Designing a minibinder against an archaeal SCP2 domain

The target is an SCP2 sterol-binding domain-containing protein from a Candidatus Jordarchaeia archaeon, or possibly one domain of it: MVKFFTLDFFKGLANELNKNPAFQSSMADFKGSMILRAVDKNLSVYFEINNGKLENLKTAEAGDKADYILEGSYDTWVRIGKAELMAREAIMSGAIKLEGSFMTLVSYADGFGVLLGTMAQAPKEF

The starting design is a 93-residue minibinder: SLRKKAIKGSKNLSAAAEVYAELHKMMKKGEDVPQLIIDDFYSFVSKSIDKAKALKAAGPYAGEAEYIEQGLKQIKKDFLKLKKEYKALKAAQ

Modelled complex:
Amino acid sequence: MVKFFTLDFFKGLANELNKNPAFQSSMADFKGSMILRAVDKNLSVYFEINNGKLENLKTAEAGDKADYILEGSYDTWVRIGKAELMAREAIMSGAIKLEGSFMTLVSYADGFGVLLGTMAQAPKEF
Amino acid sequence: SLRKKAIKGSKNLSAAAEVYAELHKMMKKGEDVPQLIIDDFYSFVSKSIDKAKALKAAGPYAGEAEYIEQGLKQIKKDFLKLKKEYKALKAAQ
Repeated sequence: MVKFFTLDFFKGLANELNKNPAFQSSMADFKGSMILRAVDKNLSVYFEINNGKLENLKTAEAGDKADYILEGSYDTWVRIGKAELMAREAIMSGAIKLEGSFMTLVSYADGFGVLLGTMAQAPKEF
Repeated sequence: SLRKKAIKGSKNLSAAAEVYAELHKMMKKGEDVPQLIIDDFYSFVSKSIDKAKALKAAGPYAGEAEYIEQGLKQIKKDFLKLKKEYKALKAAQ
């Protein structure tokens, strides 16, 4: 069982998303780099979404830049990963700190909804 | 293509309407909303209005562009009023 929020977890997620037609079509014209951080556990991932595919996944280093940086506590990410907390609500309340355009992410909500739904269904342990 | 720009404009209008409804609910209650989210929303609506104006001027989708522009202008007007009320409410808390 893969540990949540590890690089192995995100690689498994990417494998599922990269063969998901709904993700590919909804994100076909999205191009951006992303960093997700669980700041209290010092866990992070960098990846790119290019033409409906996740690419170049790696652990993010301190000071790394991306078009979208999302930071929060591990517990907040766990709640999002269980679909107990909506990611948009977490960002709007400040539970997840976003650097980058919130409204651009919202304009791709269909694709990010598939991503988050796939994350919720992925086998993982906390 | 101009068709893709018209589709994107319609999506931007829908996104703005959805987020406005959520911001309205939160801000009317005096809930804490990060200033960066408030600023990003305003900037997005303003830029989307500019894009709708450019699409209207391009010609083939002028009707769709006019609809998008007017919807975004109304959201912008309503949001400016909401921001003023929110500032007053937060000052009173």

The site is largely hydrophobic, built around target residues M92, F102, M103 and V106. The binder's first helix lies against these and forms salt bridges to target R88, while its second helix meets the stretch from S101 to M103. All structures and binding outcomes here come from computation, with nothing measured in the lab. Each mutant is made from the best design so far, called the incumbent, and compared with it.

What happens when the starting binder takes V33→L, I37→T and F44→Y? Predicted affinity decreases sharply, and the binder can no longer be placed reliably. Loop residue V33 only grazes target M92, but I37 and F44, on the second helix, rest against target F102 and M103 respectively. Adding hydroxyl groups at both hydrophobic contacts may be costly, although the changes cannot be judged separately.

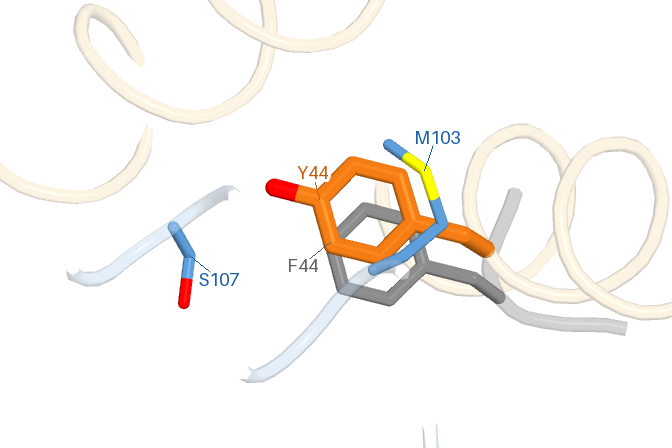
F44→Y is shown near target M103 and S107, with the old side chain gray, the new one orange and target residues blue. Throughout, dashed lines are the polar contacts of just the one model drawn; some don't hold up in repeat predictions, and the text doesn't count them.

How does the second helix respond to I37→M, D40→M and F44→M? The result is a large predicted loss, with no dependable model of the complex. In the incumbent, D40 hydrogen-bonds to target S101 and to the backbone of F102 and M103. Methionine cannot reproduce that network, a plausible cause alongside the replacement of two hydrophobic contact residues.

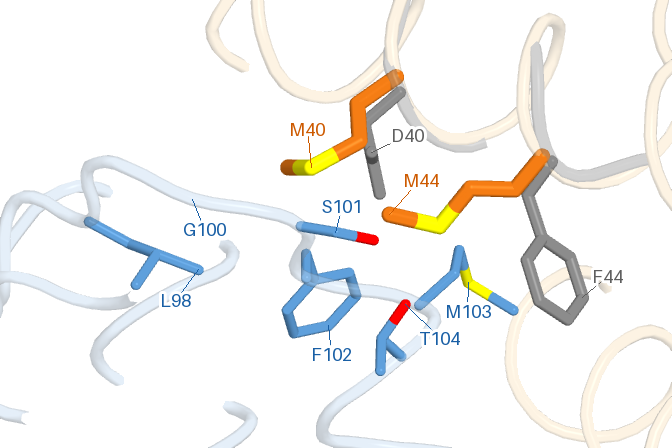
D40→M and F44→M are overlaid on the earlier design's pose, beside target S101, F102, M103 and T104.

And if F44→Y is paired with V33→N? The calculation disfavors this mutant. Y44 keeps the contact with target M103 and adds S107, while position 33 stays marginal and the binder's P34 loses its contact with target M92. Either an altered loop or the added hydroxyl could be responsible.

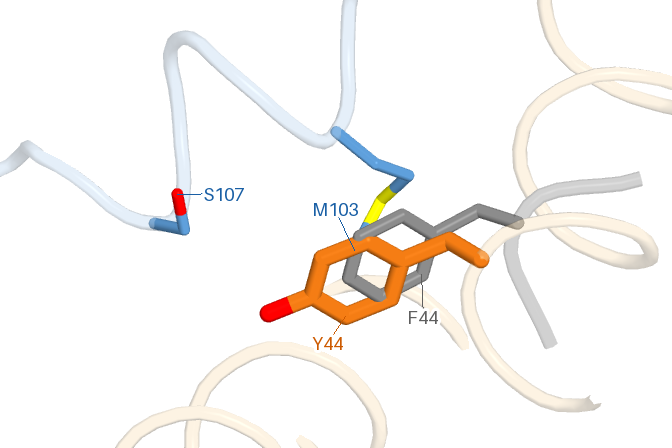
F44→Y appears with target M103 and S107.

What do E22→Q, V33→I and D50→S do together? Predicted affinity increases, and this mutant becomes the incumbent with all three changes. On the first helix, Q22 still lies against target M92 but gives up the salt bridge to R88. I33 remains peripheral, position 50 has no lasting target contact, and binder P34 slips off M92. These contacts do not explain the gain, but they suggest that a charge at position 22 is dispensable.

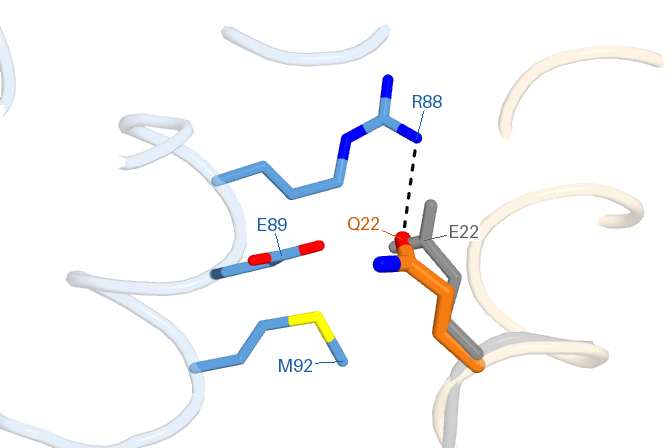
E22→Q is drawn with target R88, E89 and M92.

What follows from I33→Y with D40→V? The pair is computed to be strongly unfavorable, and the binding arrangement becomes uncertain. Valine's side chain cannot make aspartate's hydrogen bonds to the target's S101–M103 stretch. That seems a likelier cause than the change at peripheral position 33, though a bulky ring there may contribute.

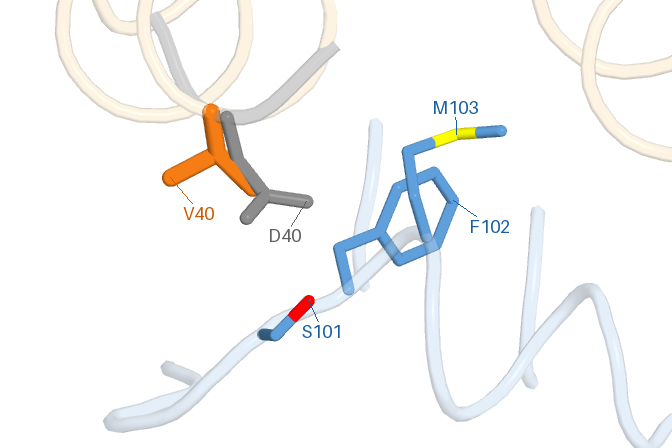
D40→V is overlaid on the earlier design's pose, next to target S101, F102 and M103.

How do L36→N and F44→W fare on the second helix? They bring a predicted gain, and both are carried into the new incumbent. Where L36 only brushes target L98, N36 hydrogen-bonds to its backbone, and W44 offers target M103 a broader aromatic face. Binder P34 also picks up target G94, while D40 packs less against M103 but keeps its hydrogen bonds. The new polar contact, the larger ring or both may account for the gain.

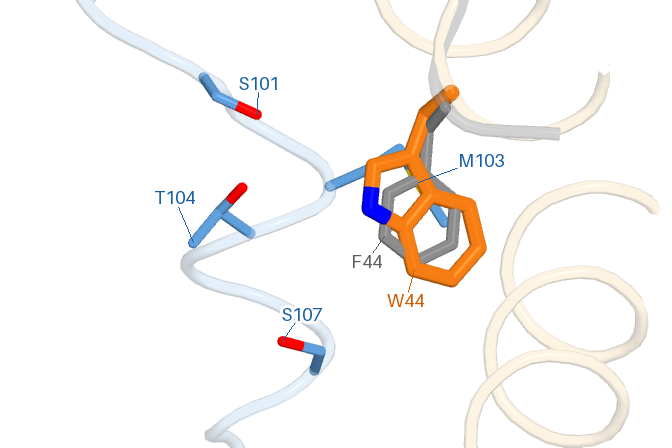
F44→W is shown among target S101, M103, T104 and S107.

What is the effect of V19→Y with D32→S? Predicted affinity decreases greatly. V19, on the first helix, fits against target M103 and V106, whereas tyrosine touches M92, F102 and M103 and leaves V106. Loop position 32 skims the target either way. The likely reading is that a large ring suits this spot poorly, even though it reaches other residues.

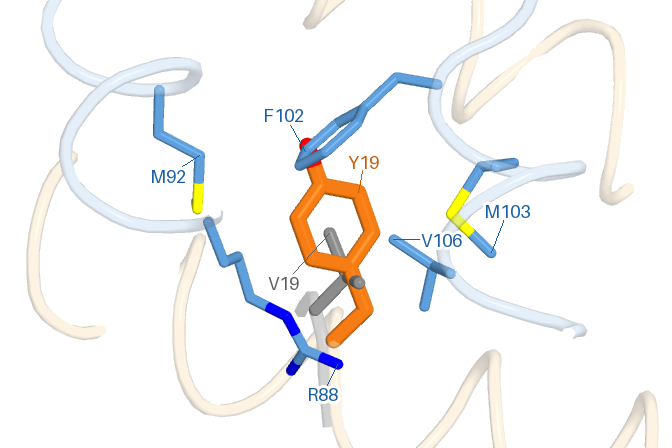
V19→Y appears with target R88, M92, F102, M103 and V106.

Where do A15→V and I33→F lead? They produce a predicted loss. On the first helix, V15 reaches target S107, while F33 remains barely in contact with M92. Binder I37 and D40 gain some packing, but V19 loses target V106, P34 loses S93, and D40 no longer rests against F102. The extra bulk may shift an existing fit.

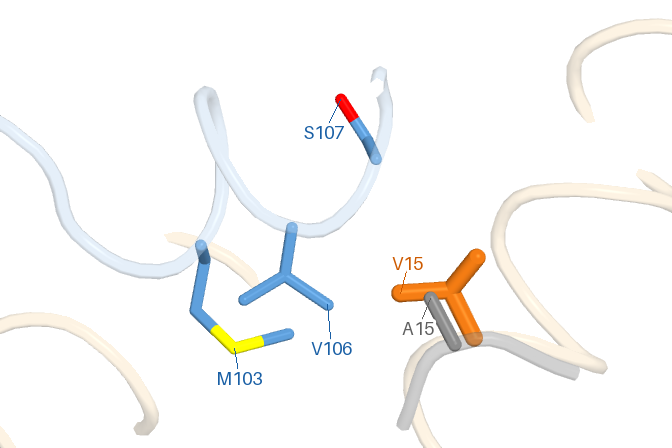
A15→V is drawn beside target M103, V106 and S107.

What about S1→N, N12→D and Q35→E? Predicted affinity is essentially unchanged, so the incumbent stays. Binder positions 1 and 35 make no persistent target contact, and position 12 only grazes target S107 with either residue. Such polar changes probably leave the interface undisturbed.

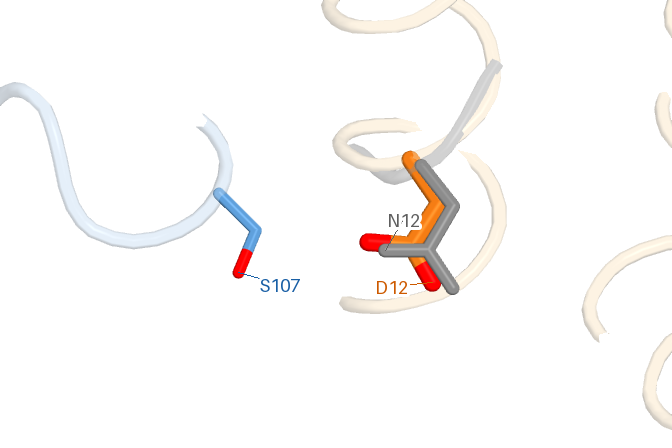
N12→D is shown near target S107.

How does the calculation treat M26→H with D32→T? It finds the pair about neutral, and neither change is kept. On the first helix, position 26 exchanges packing against target M92 for a hydrogen bond to E89. T32 stays marginal, and binder P34 loses target G94. The polar contact may roughly offset the lost packing.

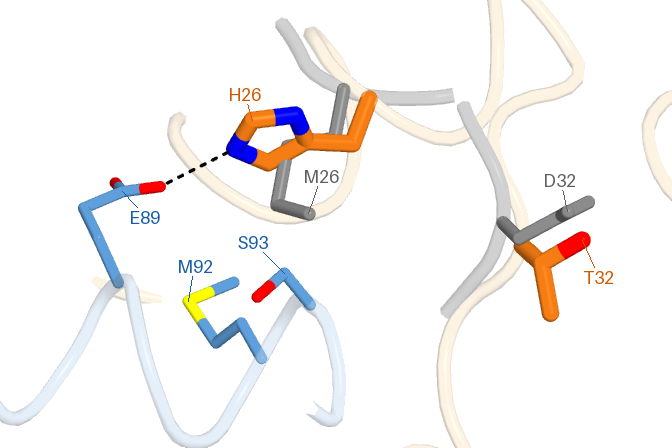
M26→H and D32→T appear with target E89, M92 and S93.

What comes of K8→R and M26→L on the first helix? There is no clear predicted gain or loss, and the incumbent stands. K8 hardly reaches target Y108, but R8 lies against it, hydrogen-bonds to it and to the S107 backbone, and forms a salt bridge with target D29. Binder A15 and W44 gain contacts too, while L26 largely withdraws from target M92 and P34 leaves G94. The effects may cancel, or the new polar contacts may be worth little in competition with water.

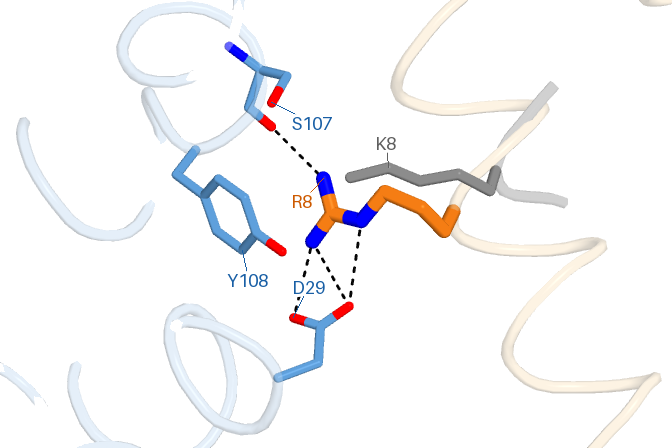
K8→R is drawn with target D29, S107 and Y108.

What happens with I33→L, P34→R and I37→F? This mutant is strongly disfavored by the calculation. F37 keeps isoleucine's contacts with target I91 and F102 and adds M92, but L33 has no steady contact and R34 abandons proline's seat on target S93 and G94. The hydrogen bonds from binder Q22 to R88 and from binder N36 to L98 also disappear. Removing a rigid proline, enlarging position 37, or both may displace the binder.

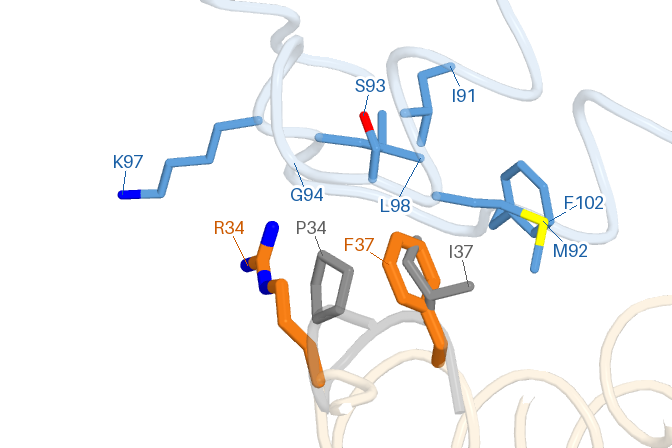
I37→F and P34→R are shown with target I91, M92, S93, G94, K97, L98 and F102.

How do E18→M, L23→Y and D32→N compare with the incumbent? Predicted affinity decreases. M18, on the first helix, still touches target R88 but cannot form glutamate's salt bridge, and binder Q22 loses its hydrogen bond to the same arginine. Y23 retains leucine's contact with target M92, and N32 remains peripheral. Depriving R88 of these polar partners plausibly outweighs the new packing by binder A15 and I37.

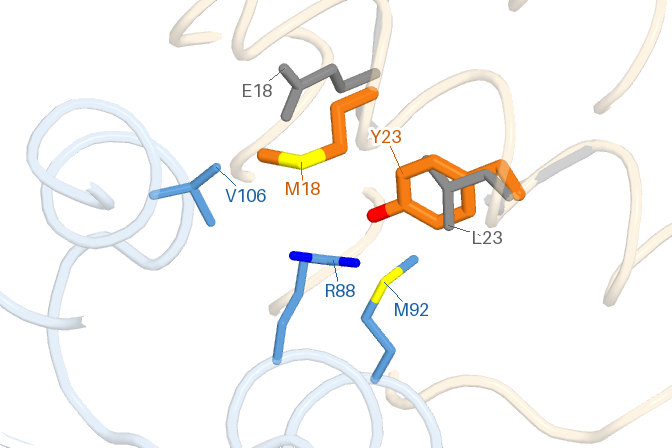
E18→M and L23→Y appear beside target R88, M92 and V106.

What results from N36→S, D40→N and F41→L? The combination is computed to be unfavorable. The shorter S36 loses the backbone hydrogen bond to target L98. N40 still bonds to the backbone of target F102 and M103 but no longer to S101, and L41 keeps phenylalanine's contact with M103. Packing grows at binder A15 and W44 and is lost at P34. The thinner hydrogen-bond network is a reasonable explanation, though no change is isolated.

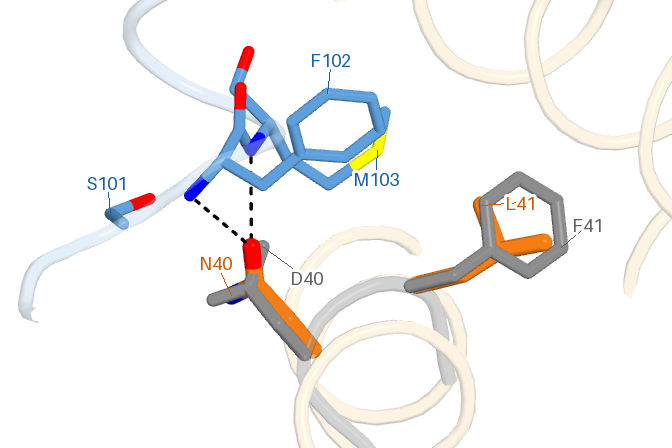
D40→N and F41→L are drawn with target S101, F102 and M103.

What if V19→Q accompanies D40→W? A large predicted loss follows, and no trustworthy complex emerges. Glutamine puts a polar group where valine meets target M103 and V106, while tryptophan replaces a compact hydrogen-bond acceptor with a bulky ring. Either could disrupt the interface.

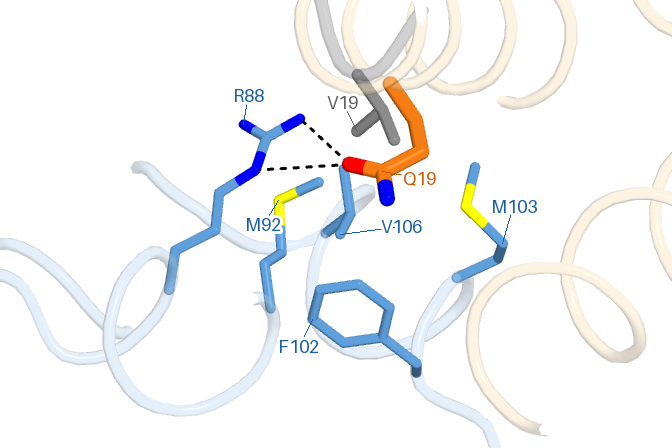
V19→Q is shown among target R88, M92, F102, M103 and V106.

How does the binder take A16→V, I33→L and D40→L? Predicted affinity decreases steeply, leaving the binder's placement unresolved. A16 and I33 make only glancing contact in the incumbent, so suspicion falls on D40→L. Leucine resembles aspartate in shape but cannot make its side-chain hydrogen bonds. Crowding by V16 remains possible too.

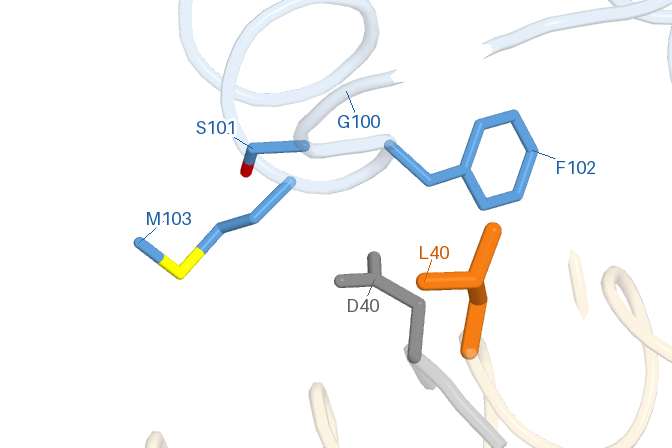
D40→L appears with target G100, S101, F102 and M103.

The best design overall carries E22→Q, V33→I, L36→N, F44→W and D50→S. It has a confidently modelled interface and a large predicted gain over the start.

Its sequence is: SLRKKAIKGSKNLSAAAEVYAQLHKMMKKGEDIPQNIIDDFYSWVSKSISKAKALKAAGPYAGEAEYIEQGLKQIKKDFLKLKKEYKALKAAQ

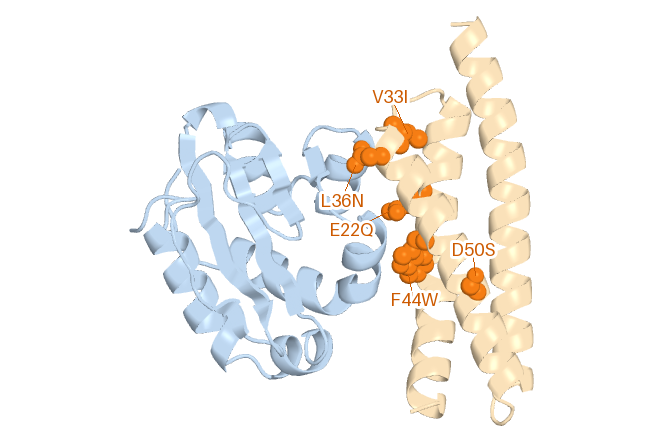
The whole final complex shows the target in pale blue and the binder in pale orange, with side chains that differ from the start as orange spheres.

Against this target, the predictions favor hydrophobic packing held in place by a few polar contacts. The clearest preference is for aspartate at binder position 40, bonding to target S101 and the F102 and M103 backbone. Every mutant replacing it is disfavored, least severely the one with asparagine, although each carries other changes. The favored design also gives target R88 two polar partners, E18 and Q22, and reaches the target's L98 backbone with N36.

For packing, the predictions favor a compact valine at position 19 against target M103 and V106, isoleucine at 37 against I91 and F102, and aromatic F41 and W44 around M103. Binder L23 and M26 cover target M92, with some latitude at 26, and P34 sits on target S93 and G94. They argue against hydrophobic residues at 40 and, more tentatively, against bulky or polar residues at 19 and 37, tyrosine at 44, and removal of P34 or the charge at 18. Extra contacts alone do not ensure higher predicted affinity.